Designing a nanobody against a Snodgrassella MerR family regulator

The surface that the binder covers is helical, with hydrophobic side chains lying beside a band of acidic and basic ones. It belongs to a MerR family transcriptional regulator from Snodgrassella, and the sequence used here may be a single domain of that protein. The binder is a nanobody (VHH). Every structure and binding effect described here is computed rather than measured.

Target: MNNIQQDIELSFDDLVRACDNQSSWVLSLIAESVIPATQKPELERYTGYHMAIARRAWRIHRDFDASASATALILQLLDEVEDLRRRG

Starting binder: EVQLVESGGGLVQAGGSLRLSCAASGFTSIISMTTWYRQAPGKEREWVAAILIVGITMYADSVKGRFTISRDNSKNTVYLQMNSLKPEDTAVYYCNVETRESRGNFDDYWGQGTQVTVSS

Predicted structure:
């Protein structure tokens, strides 16, 4: 196994643990395409990037009481502005 | 080296005002979000206000209308203007900064905290 961030294959349960054991929240993130959509999310393998996104989403939900849709929108806006700032 | 330095805390009478500052230095990554938190003795830490890189500001219900978060990009500093202070605002106030790393990761950083004491 290579670098932890590059080669880590994480389970659905790993994402759920990162979100305070709230599996319904993780499924909501998948439904909003924050994490890639799939028919069998419990069988998929996830990367460290998916873990990072899940943790960021959980913080927005936990601290700001944001819904899954509001969280998805906030994350999309952050990504767009961050990408523009890197290019600029 | 990355540093967050809070300042501006102190003792003030109820109804008074204070302005907290969170000065960031040494950051090479994009700062996505700055959030003020507070923690009173014997209580869990709670969020107070946040300002996102997109310019959106958010406030906890308990401080809406009294507190204003703002950012001075030329000084890389975020401010929390606290008006109409109440004894229940007494807490240590912490600044938290979340960054977007170049490889898609996110990190967060905490300041040391600044004490705000509101006397009746």
């Amino acid at each position: 196994m290579n670098n932890i961030q590059q080669d880590i294959e994480l389970s659905f349960d790993d994402l759920v643990r990162a979100c305070d054991n709230q599996s319904s929240w993780v499924l909501s993130l998948i439904a909003e395409s924050v994490i890639p959509a799939t028919q069998k999310p419990e069988l998929e393998r996830y990367t460290g990037y998916h873990m990072a996104i899940a943790r960021r989403a959980w913080r927005i939900h936990r601290d700001f009481d944001a819904s899954a849709s509001a969280t998805a929108l906030i994350l999309q806006l952050l990504d767009e502005v961050e990408d523009l700032r890197r290019r600029g | 080296e990355v540093q967050l330095v809070e300042s501006g805390g102190g003792l003030v009478q109820a109804g008074g005002s204070l302005r907290l500052s969170c000065a960031a230095s040494g950051f090479t990554s994009i700062i996505s979000m700055t959030t003020w938190y507070r923690q009173a003795p014997g209580k869990e830490r709670e969020w107070v206000a946040a300002i996102l890189i997109v310019g959106i500001t958010m406030y906890a219900d308990s401080v809406k209308g009294r507190f204003t978060i703002s950012r001075d990009n030329s000084k890389n500093t975020v401010y929390l203007q606290m008006n109409s202070l109440k004894p229940e605002d007494t807490a240590v106030y912490y600044c938290n900064v979340e960054t977007r790393e170049s490889r898609g990761n996110f990190d967060d950083y905490w300041g040391q905290g600044t004490q705000v004491t509101v006397s009746s």

Residues are numbered sequentially along each chain, not by an antibody scheme. In the starting model, the binder's CDR2 loop covers target F64, L77, L78 and V81. CDR3 forms salt bridges with target R56, D79, E82 and D83, and CDR1 also reaches R56 and E82. From the framework, binder Y37 and W47 hydrogen-bond to target D63. Each trial edits the reference, meaning the best design so far, and is judged against it.

1. Swapping in two edits, I to K at position 30 and I to L at position 53, is predicted to leave the nanobody a weaker binder. In the reference, I30 of CDR1 rests against target E82, R85 and R86, and I53 of CDR2 against target V81 and R85. The variant cannot be placed reliably on the target. Lysine may be repelled by the arginines, or leucine's different branching may fit poorly, but the trial cannot separate these effects. The starting design remains the reference.

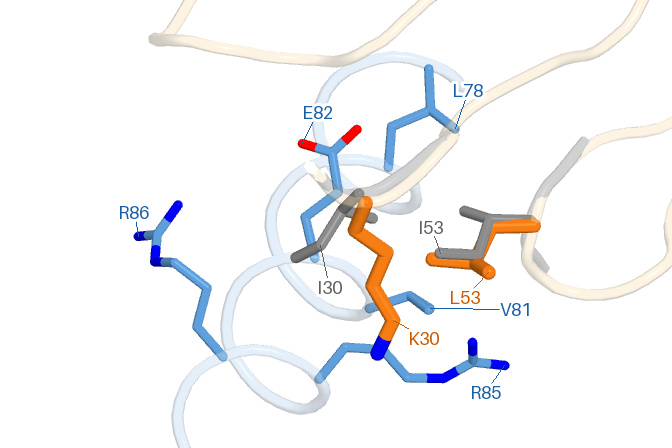
I to K at position 30 and I to L at position 53, laid onto the reference pose near target V81, E82, R85 and R86, with old side chains gray, new ones orange and target residues blue. Each close-up shows one of several predicted models, with close polar atoms joined by dashes; the discussion ignores those that don't recur across predictions.

2. With I to E at position 53, the binder is expected to hold the target more loosely. Glutamate might seem a natural partner for target R85, yet the model finds no dependable binding arrangement. The isoleucine probably serves as a nonpolar cover for target V81 and the hydrocarbon stem of R85, a role that a charged group fills badly. The edit is dropped.

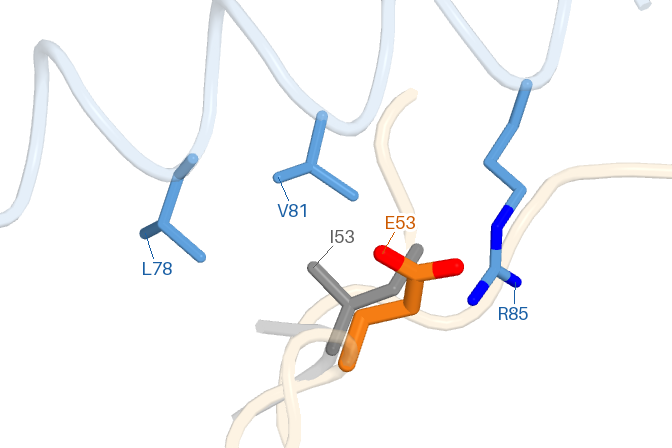
I to E at position 53, laid onto the reference pose beside target L78, V81 and R85.

3. The variant with I to L at position 56 and M to L at position 58 performs better than the reference in predicted binding. Both sites are in CDR2. Binder I56 only grazes target L77, and its replacement makes no consistent contact. At position 58, leucine lies against target F64 as methionine does. A less flexible side chain may suit that ring, but the contacts do not explain the gain or show which edit supplies it. Both are carried forward.

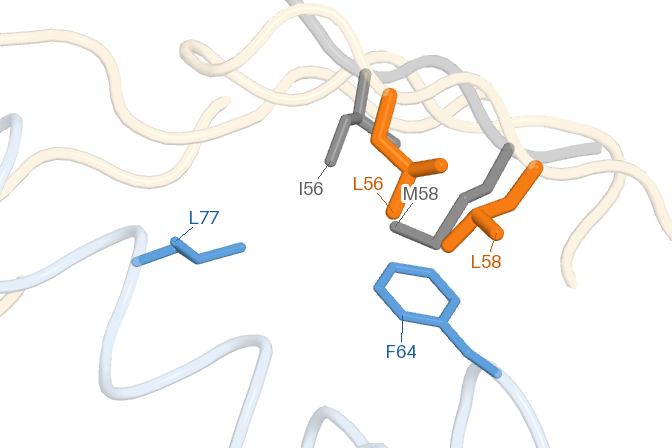
M to L at position 58 and I to L at position 56, with target F64 and L77.

4. For G to F at position 104 together with D to W at position 108, computed affinity stays about level with the reference. These CDR3 sites start with only glancing contacts, G104 with target Y49 and A52, and D108 with target R59. The new rings settle against Y49 and R59 respectively, and binder M33 gains contact with target I60. Added contact evidently need not improve a design, and neither edit is kept.

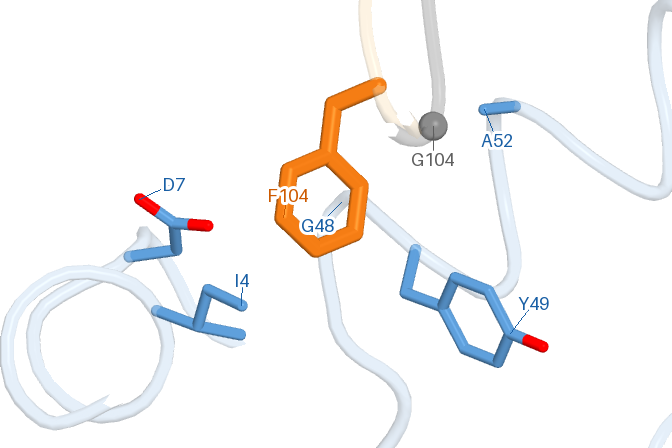
G to F at position 104, with target Y49, A52 and their neighbors.

5. The variant with I to T at position 53 is predicted to be a much weaker binder than the reference. The isoleucine's contacts with target V81 and R85 give way to an uncertain placement of the whole binder. Threonine branches at the same carbon but is shorter and polar. Taken with the glutamate result, this suggests that the site needs nonpolar bulk. The isoleucine stays.

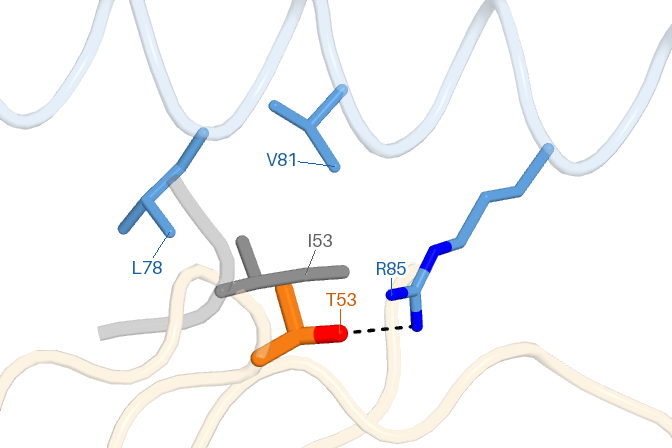
I to T at position 53, with target L78, V81 and R85.

6. Changing V to I at position 54 is expected to make the nanobody a stronger binder. The valine, in CDR2, touches target L77 and V81. Isoleucine keeps these contacts and also reaches target L78. Its extra carbon probably fills the hydrophobic patch more completely while preserving valine's branching near the backbone. This variant becomes the reference.

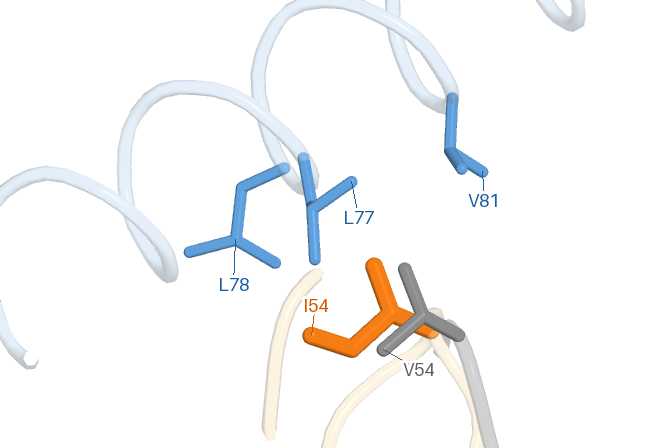
V to I at position 54, with target L77, L78 and V81.

7. With R to K at position 100 and F to N at position 106, the modelled binder holds the target far more loosely. In the reference CDR3, R100 forms salt bridges with target D79, E82 and D83, despite the like charge of target R86 nearby. F106 lies against target A52, I53 and R56. The variant has no trustworthy bound structure. Lysine keeps the charge but lacks arginine's broad hydrogen-bonding head, and asparagine gives up the nonpolar ring. Either loss could be responsible, and both edits are discarded.

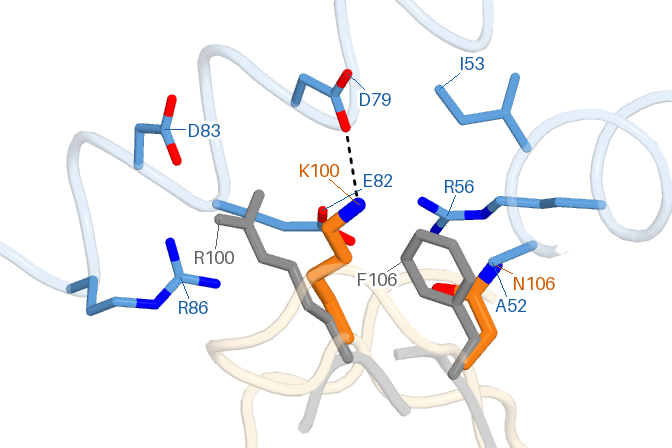
R to K at position 100 and F to N at position 106, with target A52, I53, R56, D79, E82, D83 and R86.

8. The variant carrying E to Q at position 98 and F to W at position 106 performs far worse than the reference in the prediction. Binder E98 of CDR3 pairs with target R56 and R59, and glutamine removes the charge behind those salt bridges. Tryptophan remains aromatic but may be too large for the place F106 occupies by target A52, I53 and R56. The model cannot position this variant with confidence, and the cause remains unassigned. The reference is unchanged.

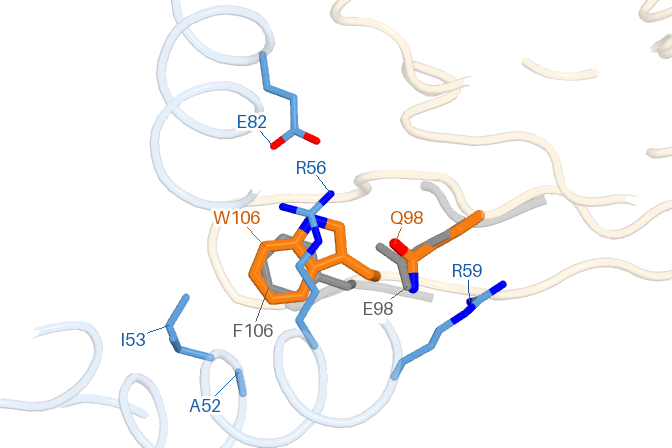
F to W at position 106 and E to Q at position 98, with target A52, I53, R56 and R59.

9. For D to P at position 107, predicted affinity improves over the reference. Neither residue makes lasting contact with the target. Elsewhere, binder L52 loses its close contact with target L78, and binder R100 its salt bridge to target D79, so the contacts do not account for the gain. Proline restricts the backbone and may hold CDR3 in a useful shape. The edit is carried forward.

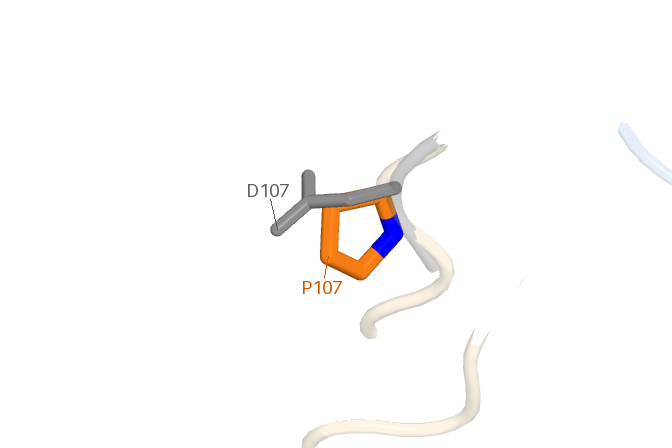
D to P at position 107, with no target residue close enough to be drawn.

10. The variant with R to P at position 103 is about the same as the reference in computed binding. The arginine, in CDR3, leans on target Y49, whereas proline only brushes target N3 and Y49. That contact appears dispensable, and proline brings no net benefit at this point in the loop. R103 is retained.

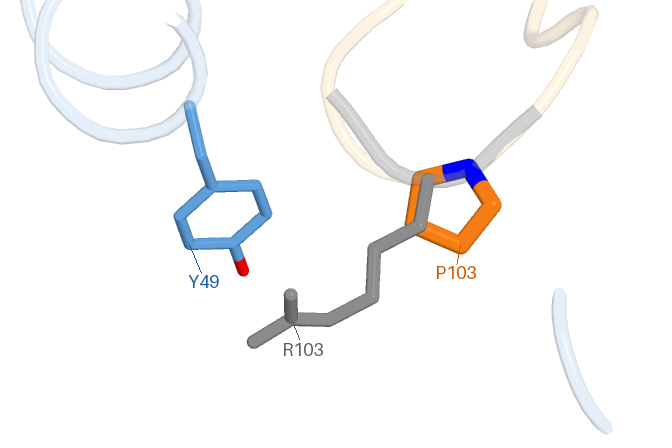
R to P at position 103, beside target Y49.

11. Exchanging N for E at position 96 is predicted to leave a far weaker binder. Binder N96, at the base of CDR3, hydrogen-bonds to target R59. Glutamate could in principle make this a salt bridge, but no reliable complex emerges. The longer side chain may not fit, or its charge may sit badly near binder E98 and target D63. The asparagine stays.

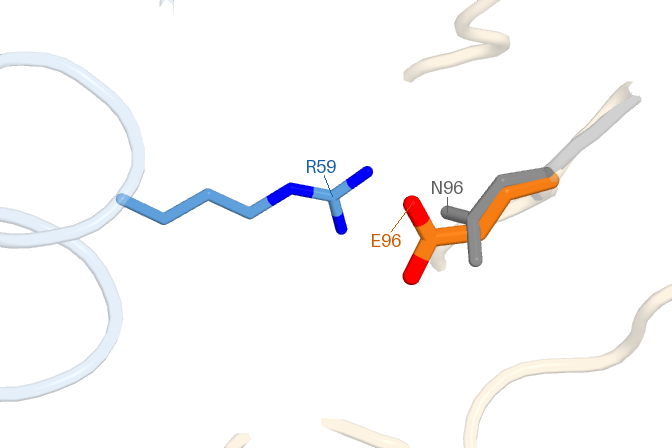
N to E at position 96, laid onto the reference pose beside target R59.

12. With A to N at position 50, the binder is expected to grip the target much more loosely. The alanine, in CDR2, sits against target F64, and with asparagine the binder's placement becomes uncertain. A larger, polar group probably crowds the ring without finding hydrogen-bond partners. The edit is not kept.

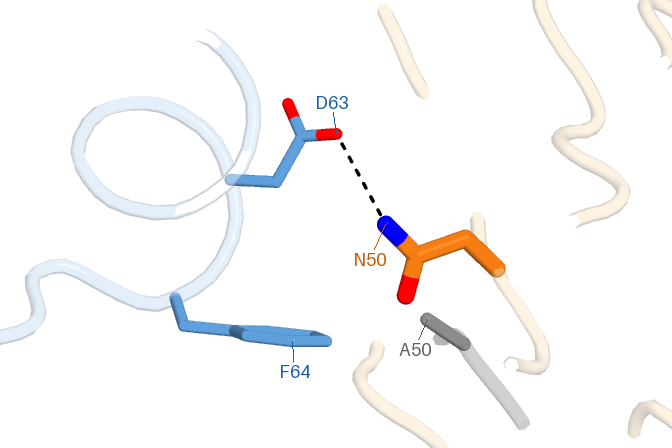
A to N at position 50, with target D63 and F64.

13. The variant with L to I at position 52 and G to W at position 104 performs far worse than the reference in modelled binding. Binder L52 only skims target F64, I74 and L78, while isoleucine presses on L78. Tryptophan lies against target Y49, which glycine scarcely reaches. These closer contacts do not explain the decline. Phenylalanine at 104 is tolerated in trial 4, but that does not clear the larger tryptophan, so either edit may be costly. Both are dropped.

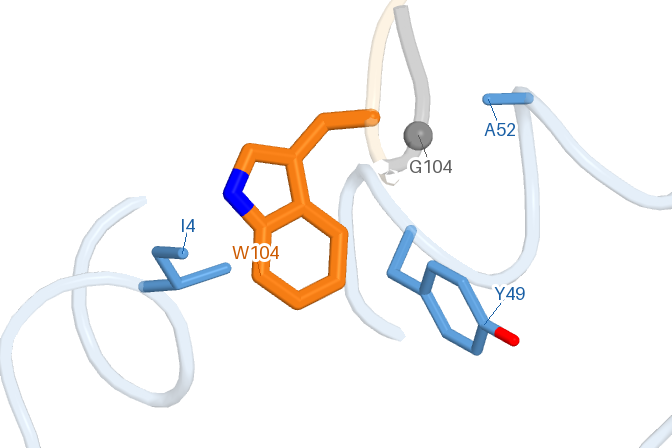
G to W at position 104, with target I4, Y49 and A52.

14. For F to R at position 106, predicted affinity falls far below that of the reference. The phenylalanine covers target A52, I53 and R56, and the variant has no dependable position on the target. Arginine would put a positive charge against nonpolar residues and beside another arginine. This lone edit supports the inference that the ring's loss also matters in trial 7. F106 stays.

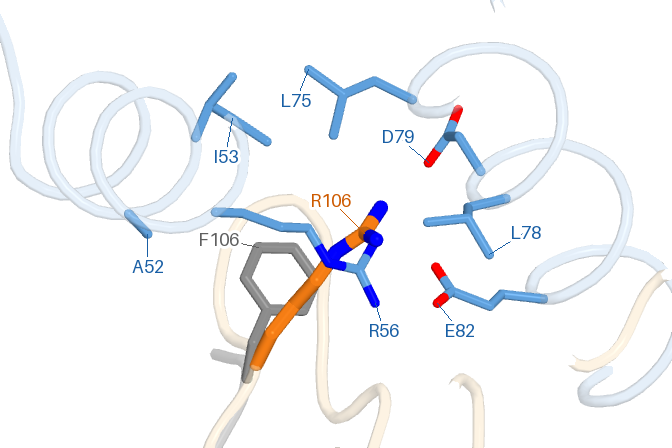
F to R at position 106, laid onto the reference pose near target A52, I53, R56, D79 and E82.

15. The variant with G to R at position 104 and F to H at position 106 is predicted to be a much weaker binder than the reference. Arginine adds bulk and charge where glycine lightly meets target Y49 and A52. Histidine offers target A52, I53 and R56 a smaller, more polar ring. The bound arrangement is again uncertain. This fits a preference for phenylalanine at 106, although the arginine may contribute. Neither edit is adopted.

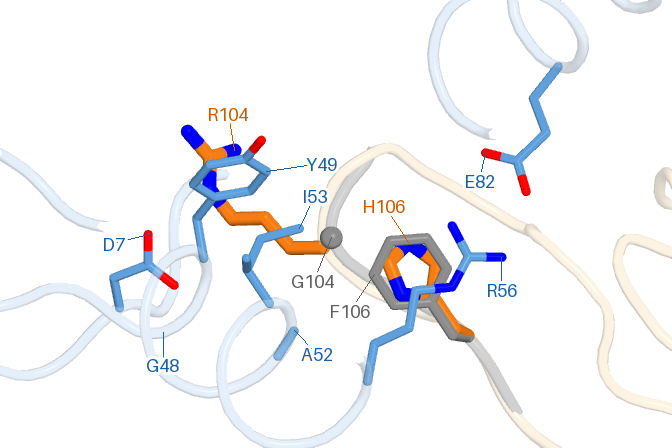
F to H at position 106 and G to R at position 104, laid onto the reference pose near target Y49, A52, I53 and R56.

16. Swapping in L to P at position 58 and D to L at position 108 is expected to yield a stronger binder. Proline keeps leucine's contact with target F64, and the new L108 lies along target R59, which aspartate hardly reaches. Binder L52 closes in on F64, while binder W47 loses its hydrogen bond to the backbone of target D63. Snugger nonpolar contact may outweigh that loss, though neither edit can be credited alone. Both are carried forward.

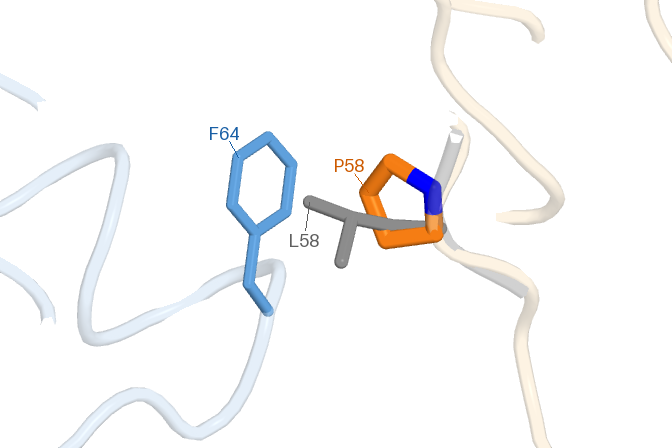
L to P at position 58, beside target F64.

17. With R to Q at position 100 and F to Q at position 106, the binder is predicted to hold the target far more loosely. Neutral glutamine cannot reproduce the salt bridges from R100 to target E82 and D83, and is a polar substitute for the ring that meets target A52, I53 and R56. No convincing complex is found. Since position 106 changes too, the value of R100 itself remains unresolved. The reference stands.

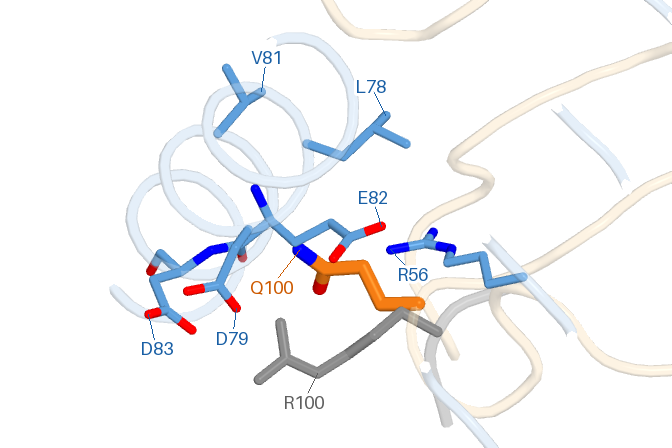
R to Q at position 100, laid onto the reference pose near target R56, D79, E82 and D83.

The best design overall is the variant from trial 16, which is predicted to bind far better than the start and has a confidently modelled interface. It carries V to I at position 54, I to L at position 56, M to P at position 58 (by way of leucine), D to P at position 107 and D to L at position 108. In its model, binder L56 touches target I74, and binder R103 forms salt bridges with target D79 and D83.

Final binder: EVQLVESGGGLVQAGGSLRLSCAASGFTSIISMTTWYRQAPGKEREWVAAILIIGLTPYADSVKGRFTISRDNSKNTVYLQMNSLKPEDTAVYYCNVETRESRGNFPLYWGQGTQVTVSS

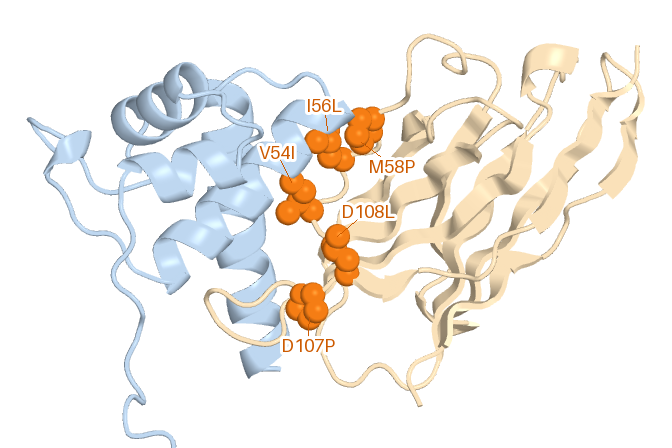
The final complex, with the target pale blue, the binder pale orange and side chains that differ from the start shown as orange spheres.

The predictions favor closely fitted nonpolar side chains over the target's hydrophobic patches. The best supported are phenylalanine at binder position 106, against target A52, I53 and R56, and isoleucines at binder positions 53 and 54, which together cover target L77, L78, V81 and R85. Target F64 is best met by a small alanine at binder position 50, surrounded by W47, L52 and P58. Proline at 107 helps without steady target contact, while L56, P58 and L108 are supported only as members of paired edits.

On the charged band, the predictions favor keeping neutral N96 against target R59. The best model also retains binder E98 opposite target R56 and R59, R100 opposite target E82 and D83, and hydrogen bonds from S32 and Y37, though none of these is tested alone. The changes to avoid are polar or charged replacements at binder positions 50, 53 and 106, and glutamate at 53 or 96, however inviting the neighboring target arginine looks. Large rings at 104 add contact, but no variant carrying one is predicted to bind better.